Engineer: The target is a MOSC domain-containing protein from Actinomycetota.

Target sequence: MKNLQRNQSDSEAKNIRHLNTDELEAGLEKALTSPTDEGIINLIVCRPDVGQRKVLQSAEFSLEIGLVGDNWSKKPYSKSPDGGPHPEMQVTMINSRVLDLITAGDSSRMAVPGDQLVVDFDLSRENIPPGTKLNIGSAIIEVTEAPHTGCAQFVGWFGADAMRFVNSSRGRELCLRGINSKVVQPGVISQGDKITKG

Starting nanobody sequence: QVQLVESGGGLVQAGGSLRLSCAASGFISSDVLMNWFRRAPGKEREFVAAIDSASGKTFYTDSVQGRFTISRDHAKNTVSLQMNSLRPEDTAVYYCAALEFLENLLTEYWGQGTRVTVSA

Predicted complex (target, then binder):
């Protein structure tokens, strides 16, 4: 929480630090030890409008809307049969240790990429290939094949080396930028909930 | 309302210099991260430079390191990009962008861009 009116020891200024490739490679080992069987939801983020991210303590997953309050359901996708949103990109997830690395340890920047779930869990294709079901709270989501890649904003907020790092051959196999999923059982999720393979 | 207004673009010959400015207003939070991006014809938008408002630390994409300097003026609430030793590949529309952090909400803002053309 940030307080613009607090005492003169003051709010911490936002730290922008773009790590170079050597620093990113040196920090990858910690992310590689993420849990493979039982993980934790560290952060839930909705995107109420274009360019906004709002951190939630709990959220509802809906088959039709995805994360309730998020703008996914309002984003047309030209290749959808009905012109509706991309059915395979309903909910995105990113590994919390990767975020810790690319933010240089600044926890206030964890919501910046806009992924709805920040999780301490191994998201690699080896651990959770497309089709894998994941239980979270009372909801179930399914990993999809749709690739998750960085955008121009990612480069601006984390730097070009971080973009290359997550989009590299190894980064894609480990899904360092994250994964896409869809809701297959509606329910309620909360920060601190376990995430497990179904 | 948050507004980001870029200025200072134009036509310049290779080897020349330009200084871009971004006038920023309307933020609720003092906690704002500001960047410069550019979009060359036929290409995707790319990061150019960033400055941490509090520490003054700066970051640059590799192709502009040593030639471009980002700076800010707290009193005027402006962020500037001094572009030296310009090359034809620096030709692009340059955008000022901001990420405002307010409690549990963060919002991105973009300016309309200012065109820079570098002739051979």
């Amino acid at each position: 929480m940030k307080n613009l009116q607090r005492n003169q020891s003051d709010s911490e200024a936002k730290n922008i630090r773009h790590l170079n490739t050597d620093e990113l490679e040196a920090g990858l080992e910690k992310a590689l030890t993420s849990p493979t069987d039982e993980g934790i939801i560290n952060l839930i983020v909705c995107r109420p409008d274009v360019g906004q991210r709002k951190v939630l303590q709990s959220a509802e997953f809906s088959l039709e809307i995805g994360l309730v309050g998020d703008n996914w359901s309002k984003k047309p996708y030209s290749k959808s049969p009905d012109g509706g949103p991309h059915p395979e990109m309903q909910v995105t997830m990113i590994n919390s240790r990767v975020l810790d690395l690319i933010t240089a340890g600044d926890s206030s920047r964890m919501a910046v990429p806009g992924d709805q779930l920040v999780v301490d869990f191994d998201l690699s294709r080896e651990n959770i290939p497309p089709g894998t079901k994941l239980n979270i709270g009372s909801a179930i989501i399914e990993v999809t094949e749709a690739p998750h890649t960085g955008c121009a904003q990612f480069v601006g907020w984390f730097g070009a080396d971080a973009m290359r790092f997550v989009n590299s051959s190894r980064g894609r196999e480990l899904c360092l930028r994250g994964i896409n999923s869809k809701v297959v059982q509606p329910g309620v999720i909360s920060q601190g909930d376990k995430i497990t393979k179904g | 309302q948050v507004q980001l207004v870029e200025s200072g673009g134009g036509l310049v010959q290779a080897g020349g210099s330009l200084r871009l400015s971004c006038a920023a207003s309307g933020f609720i939070s003092s906690d704002v991260l500001m960047n410069w991006f550019r979009r060359a014809p036929g290409k995707e938008r790319e990061f150019v430079a960033a400055i941490d408002s509090a520490s003054g630390k700066t970051f640059y994409t590799d192709s502009v390191q040593g030639r471009f300097t980002i700076s800010r003026d707290h009193a005027k609430n402006t962020v500037s990009l001094q572009m030296n030793s310009l090359r034809p590949e620096d030709t692009a529309v340059y955008y000022c962008a901001a990420l405002e952090f307010l409690e549990n909400l963060l919002t991105e803002y973009w300016g309309q861009g200012t065109r820079v053309t570098v002739s051979a």

Analyst: All structures and outcomes here are model predictions, not experimental measurements.

Engineer: What does Ala50Leu + Asp52Trp + Phe59Ser do in the binder's CDR2?

Analyst: The predicted effect is neutral, so the start remains the baseline. Leu50 and Trp52 rest against target Ile16 where their predecessors made only glancing contacts, but Ser59 gives up the ring's packing on target Ile16, Arg17 and His18. The pose shifts, and the gains and losses may cancel.

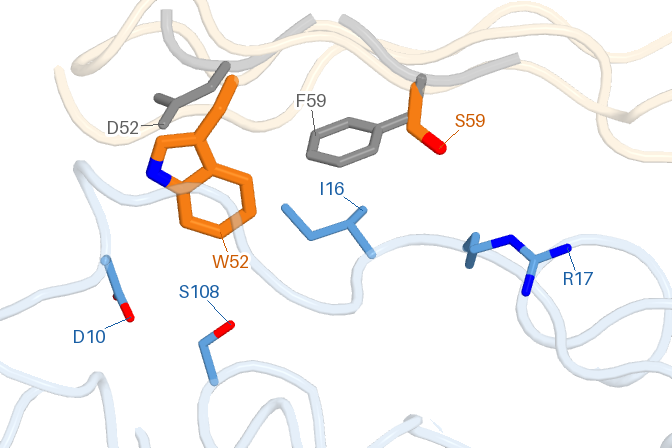
Asp52Trp and Phe59Ser (old side chains gray, new orange), with target Asp10, Ile16, Arg17 and Ser108 in blue. The close-ups each come from a single predicted structure, whose polar contacts are dashed; the description keeps to bonds found in a majority of the models.

Engineer: And Val32Pro + Ala54Leu + Asn104Val?

Analyst: That variant is less likely to bind, by the model. Val32 and Ala54 offer little contact, whereas Asn104 in CDR3 hydrogen-bonds to the backbone of target Val55. The variant has no reliable pose, so the cause is unclear.

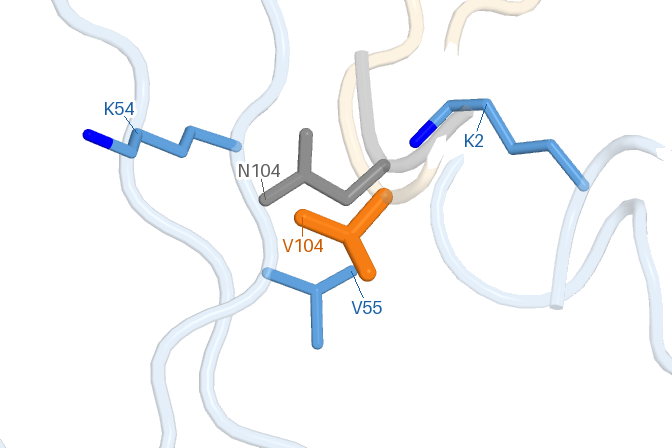
Asn104Val beside target Lys2, Lys54 and Val55.

Engineer: How about Ala54Trp + Leu99Phe + Thr107Ser?

Analyst: The predicted effect is negative. In the baseline's CDR3, Leu99 sits against target Val112 and Trp157, and Thr107 against target Gln52. A ring at 99 might crowd that patch, but the model cannot place this variant with confidence.

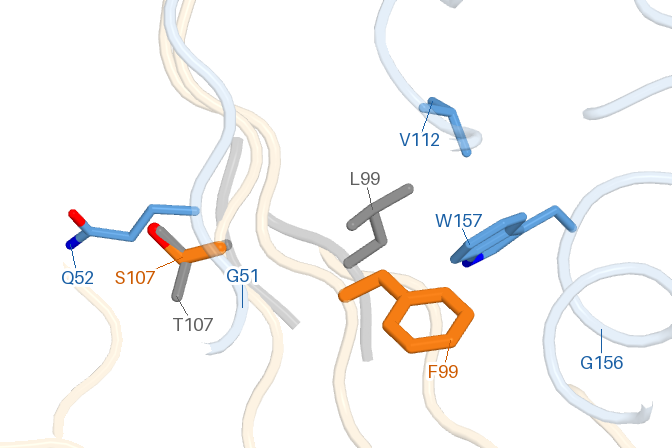
Leu99Phe and Thr107Ser with target Gln52, Val112 and Trp157.

Engineer: What comes of Asp31Asn + Leu99Phe + Glu108Tyr?

Analyst: Binding becomes less likely, by the model, and the pose is uncertain. Asn31 lacks the charge behind Asp31's salt bridges to target Lys2 and Lys14. Glu108's hydrogen bond to target Gln153 and Leu99's packing are also at risk.

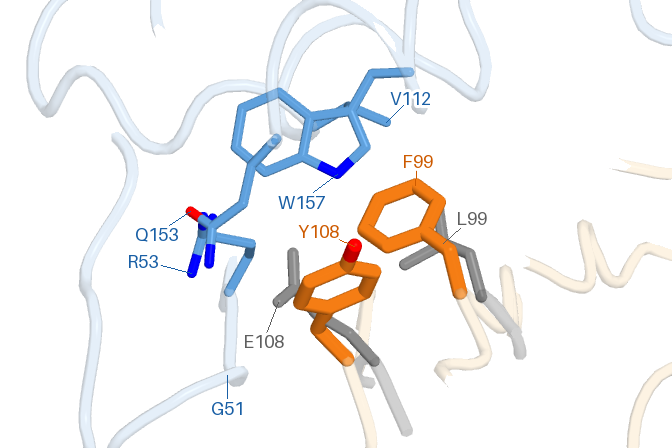
Glu108Tyr and Leu99Phe with target Val112, Gln153 and Trp157.

Engineer: What about Ile28Asn + Leu33Lys + Asn35Leu, in CDR1?

Analyst: The predicted effect is strongly positive, and this becomes the baseline. Position 33 trades packing on target Ile16 and Trp157 for a salt bridge to target Asp106 and a hydrogen bond to target Ser108. Position 35 loses its hydrogen bond to target Gly156 and only grazes Trp157, while 28 stays out of contact. As the pose shifts, framework Phe37 reaches target Trp157 and framework Glu44 meets target Ala152, though binder Phe47 and Phe59 lose some packing. No single substitution can take the credit.

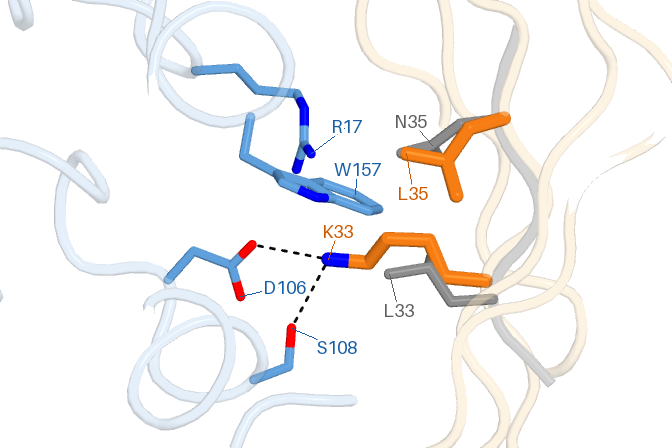
Leu33Lys and Asn35Leu with target Asp106, Ser108 and Trp157.

Engineer: From there, Ser55Pro + Leu102Lys + Glu108Ser?

Analyst: The model makes it far less likely to bind, with no dependable pose. Of the original residues, only Glu108 is well engaged, with target Gly51 and Gln153. Serine may be too short to reach that glutamine.

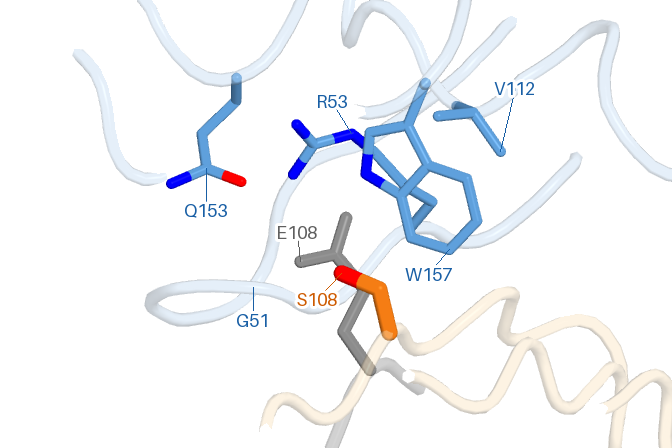
Glu108Ser near target Gly51, Arg53 and Gln153.

Engineer: How does Ala54Leu + Asn104Val + Leu106Ile fare?

Analyst: It is about as likely to bind, by the model, so the baseline stays. Val104 loses one hydrogen bond to target Val55, but Val104 and Ile106 keep their backbone pairing with target Val55 and Arg53. Both side chains suit an extended strand, which may explain the tolerance. Position 54 remains peripheral.

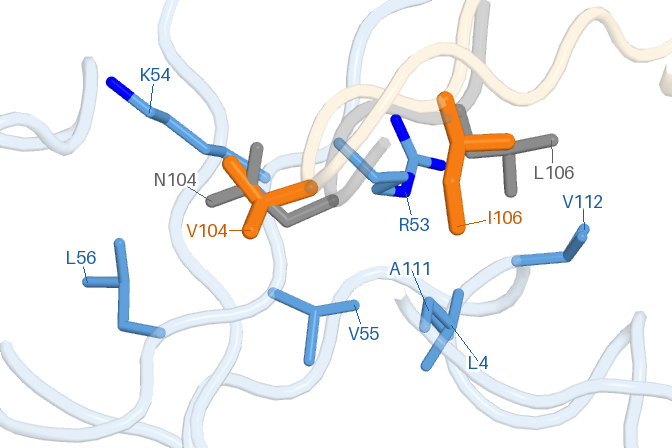
Leu106Ile and Asn104Val along target Arg53, Lys54 and Val55.

Engineer: And Asp31Tyr + Phe101Asp + Glu103Leu?

Analyst: This round has a strongly negative predicted effect. Baseline Phe101 lies against target Leu4, Gln5 and Ser108, and a small charged aspartate would plausibly lose that packing. Binder Asp31 also touches target Gln5, though, and without a trustworthy pose the cause stays open.

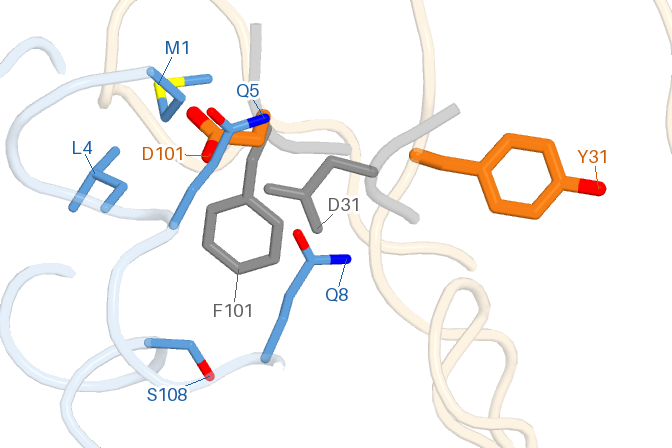
Phe101Asp and Asp31Tyr with target Leu4, Gln5 and Ser108.

Engineer: What of Asp31Tyr + Asn104Trp + Glu108Ile?

Analyst: Binding is much less likely, by the model, and no clear pose emerges. Asn104 and Glu108 hold the two ends of the CDR3 stretch running along target Gly51 to Val55. Bulky hydrophobic replacements could disturb their hydrogen bonds.

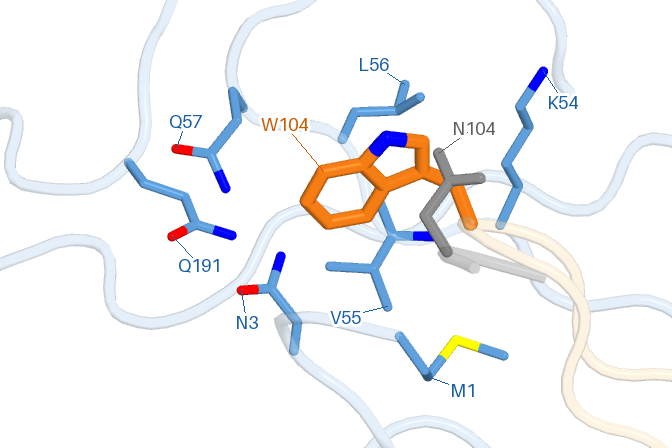
Asn104Trp near target Lys54, Val55 and Leu56.

Engineer: Suppose the substitutions are Asp31Leu + Glu103Leu + Asn104Leu?

Analyst: The predicted effect is sharply negative, with the placement unresolved. Leucines replace polar residues that meet target Gln5, brush Lys2 and hydrogen-bond to Val55, respectively. Since one variant tolerates valine at 104, losing that amide alone seems an insufficient explanation.

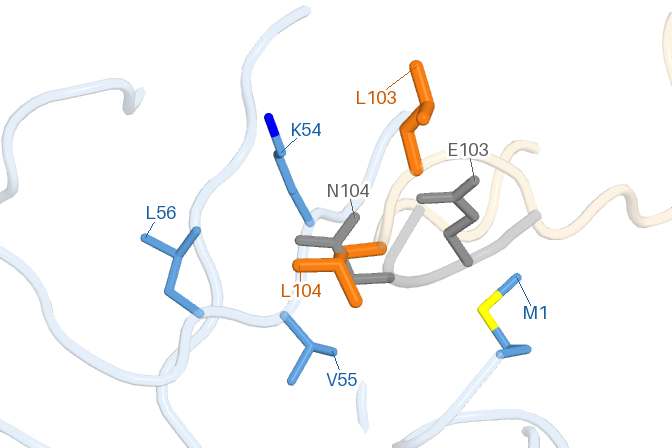
Asn104Leu and Glu103Leu with target Met1, Lys54 and Val55.

Engineer: And Leu99Asn + Glu103Trp + Glu108His?

Analyst: By the model, that is far less likely to bind. Asparagine puts a polar group where Leu99 meets target Trp157, and histidine may not reproduce Glu108's bond to target Gln153. Both are inferences, as the variant lacks a reliable pose.

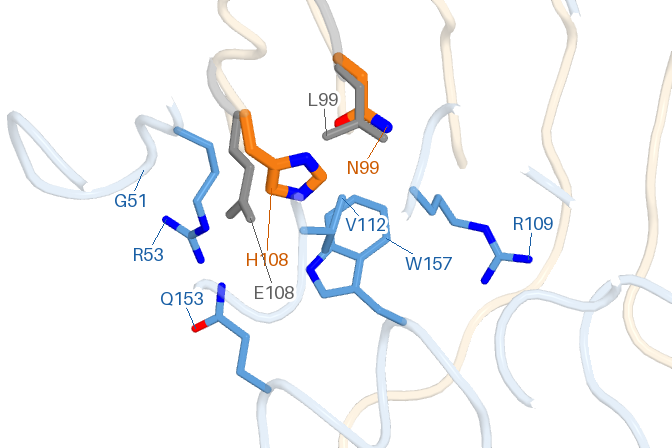
Glu108His and Leu99Asn with target Gly51, Gln153 and Trp157.

Engineer: What happens with Leu102Tyr + Glu103Met + Leu105Trp?

Analyst: Its predicted effect is negative. Trp105 keeps the leucine's contacts with target Gln52 and Lys54 and adds Pro48, while Tyr102 and Met103 find no steady partner. Binder Glu108 gains a salt bridge to target Arg53, but binder Thr107 leaves target Gln52. These mixed changes don't clearly explain the decline.

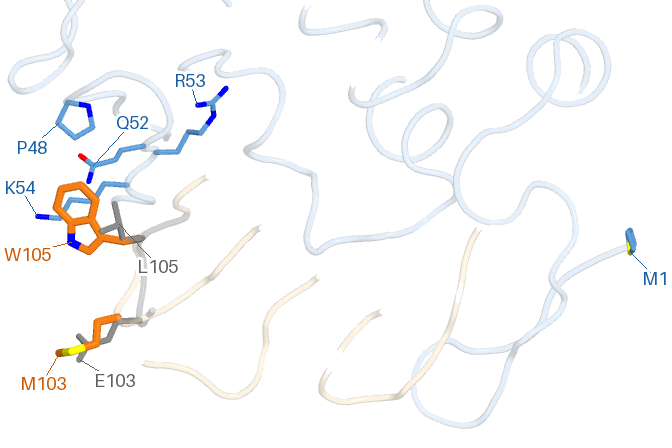
Leu105Trp and Glu103Met with target Pro48, Gln52 and Lys54.

Engineer: How about Glu103Asp + Asn104Gln + Glu108Arg?

Analyst: The model rates it much less likely to bind and cannot settle on a pose. Glutamine lengthens the side chain beside target Val55, and arginine reverses the charge at 108, where target Arg53 might repel it.

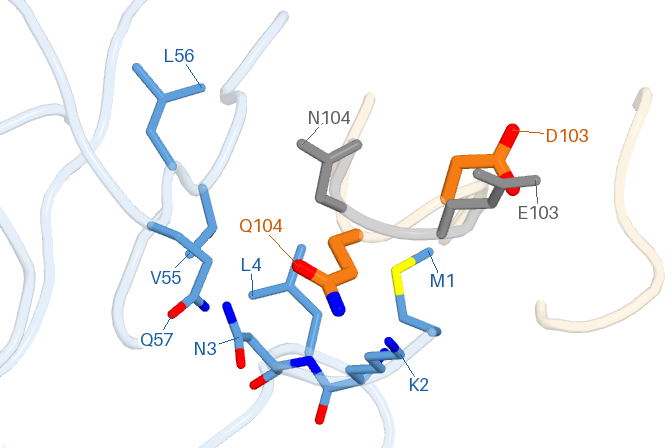
Asn104Gln and Glu103Asp with target Lys2, Val55 and Leu56.

Engineer: And Leu35Asn + Asn104Val + Leu106Ile?

Analyst: The effect is predicted to be negative. CDR3 keeps its backbone pairing and position 35 still skims target Trp157, but the pose shifts. Binder Glu44 loses target Ala152, and position 106 stops packing against target Arg53. The neutral round with both CDR3 substitutions suggests that leucine is preferable at 35, although that round also carries Ala54Leu.

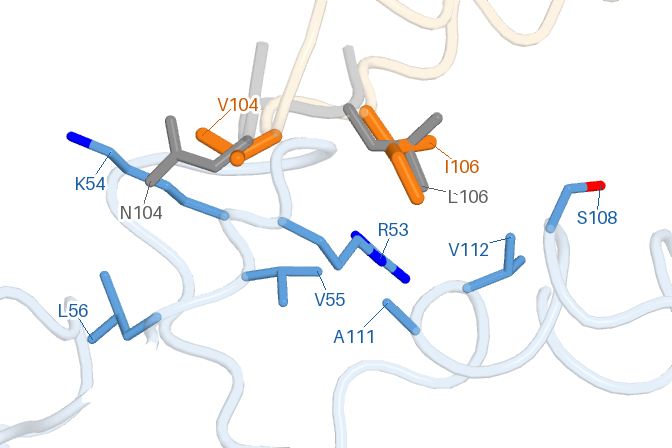
Leu106Ile and Asn104Val with target Arg53, Val55 and Val112.

Engineer: What does Lys33Leu + Ala54Leu + Leu106Ile do?

Analyst: It is more likely to bind, by the model, and becomes the baseline. Position 33 exchanges its polar bonds to target Asp106 and Ser108 for packing on target Lys14 and Ile16. In the shifted pose, binder Asp31 and Asp52 both form salt bridges with that lysine, and binder Phe59 gains target Asn15. Leu54 has no steady contact, and Ile106 keeps the backbone bond to target Arg53. Those two substitutions also appear in a neutral round, which points toward Leu33, though Asn104Val there clouds the comparison.

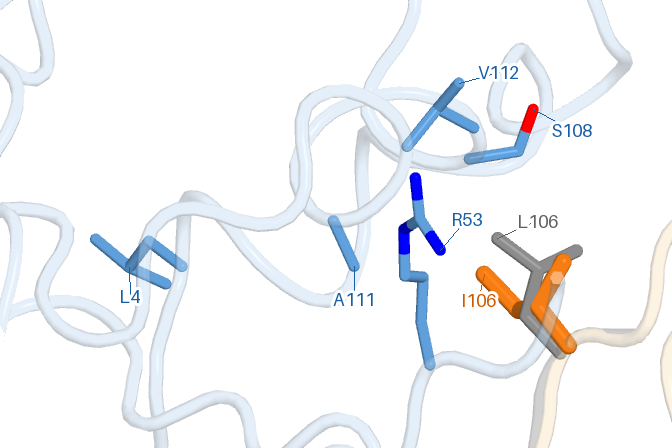
Leu106Ile with target Arg53, Ala111 and Val112.

Engineer: From there, Asp31Pro + Leu35Ile + Phe59Ile?

Analyst: The predicted effect is strongly negative. The pose moves, and both salt bridges to target Lys14 disappear. Ile35 still meets target Trp157, while Ile59 keeps target Ile16 but swaps Lys14 and Asn15 for His18. Extra CDR3 packing apparently cannot offset the lost charge pairs and framework contacts.

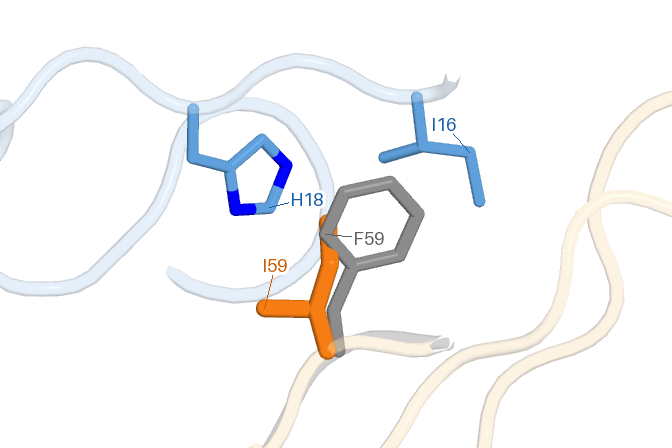
Phe59Ile beside target Ile16 and His18.

Engineer: What about Asp52Thr + Phe59Pro + Phe101Asp?

Analyst: Binding is far less likely, by the model, with no credible pose. All three original residues contact target Lys14, so removing a salt bridge and two aromatic rings may dismantle the site around it.

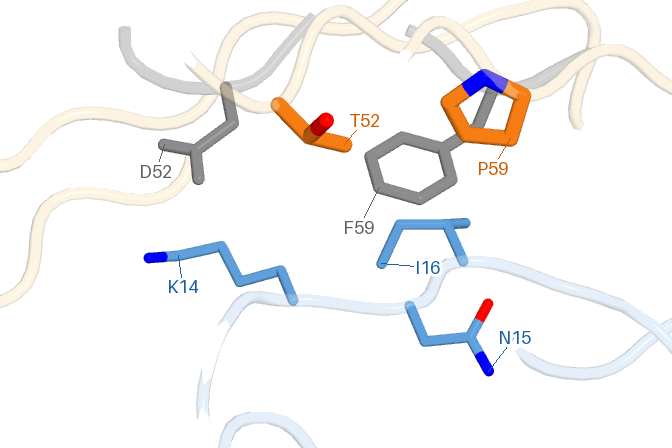
Phe59Pro and Asp52Thr with target Lys14, Asn15 and Ile16.

Engineer: And Leu35His + Leu99Tyr + Ile106Leu?

Analyst: That has a large negative predicted effect and an uncertain pose. Leu35 and Leu99 both rest on target Trp157, which may accommodate polar rings poorly. Leucine at 106 pairs with target Arg53 in earlier baselines, so it is a less likely cause.

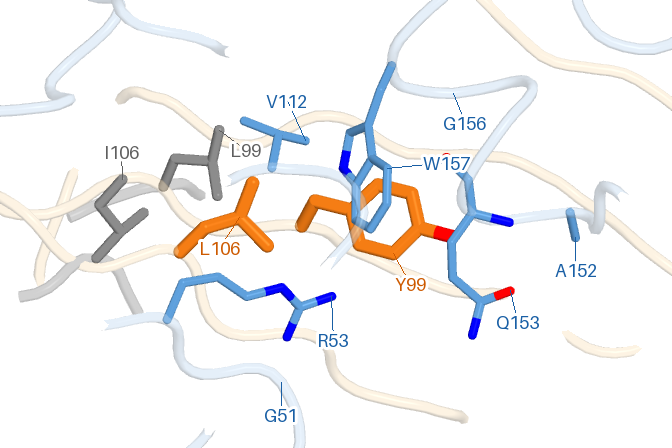
Ile106Leu and Leu99Tyr with target Arg53, Val112 and Trp157.

Engineer: Which design ranks highest overall?

Analyst: The one carrying Ile28Asn + Asn35Leu + Ala54Leu + Leu106Ile. By the model, it is far more likely to bind than the start, with moderate confidence in its interface.

Its sequence: QVQLVESGGGLVQAGGSLRLSCAASGFNSSDVLMLWFRRAPGKEREFVAAIDSLSGKTFYTDSVQGRFTISRDHAKNTVSLQMNSLRPEDTAVYYCAALEFLENLITEYWGQGTRVTVSA

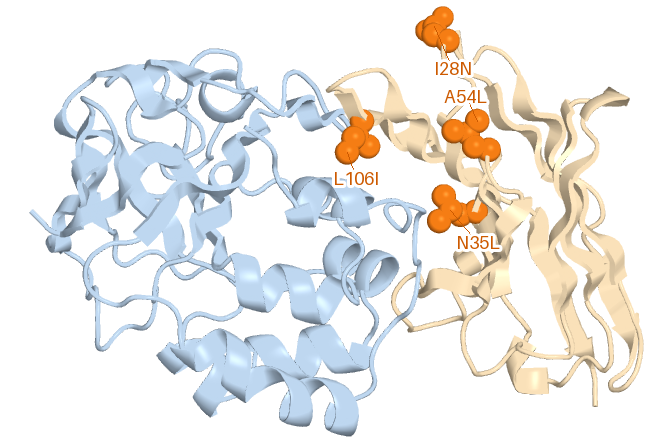
The whole complex, target pale blue and binder pale orange, with side chains that differ from the start as orange spheres.

Engineer: What does this target want from a binder?

Analyst: The predictions favor a CDR3 whose backbone pairs with target Gly51, Arg53 and Val55 through binder positions 108, 106 and 104. Leucine or isoleucine fits at 106, asparagine suits 104 with valine sometimes tolerated, and glutamate at 108 reaches target Gln153.

They also favor hydrophobic cover for target Trp157, from binder Leu35, Phe37 and Leu99. Around target Lys14 to Ile16, they favor packing from binder Leu33, Phe47, Phe59 and Phe101, with aspartates at 31 and 52 matching the lysine's charge.

Variants that replace binder Glu108, put a ring or polar group at 99, place aspartate at 101 or remove the acid at 31 are all predicted less likely to bind. Those substitutions come in combinations, so each is a caution rather than an isolated cause.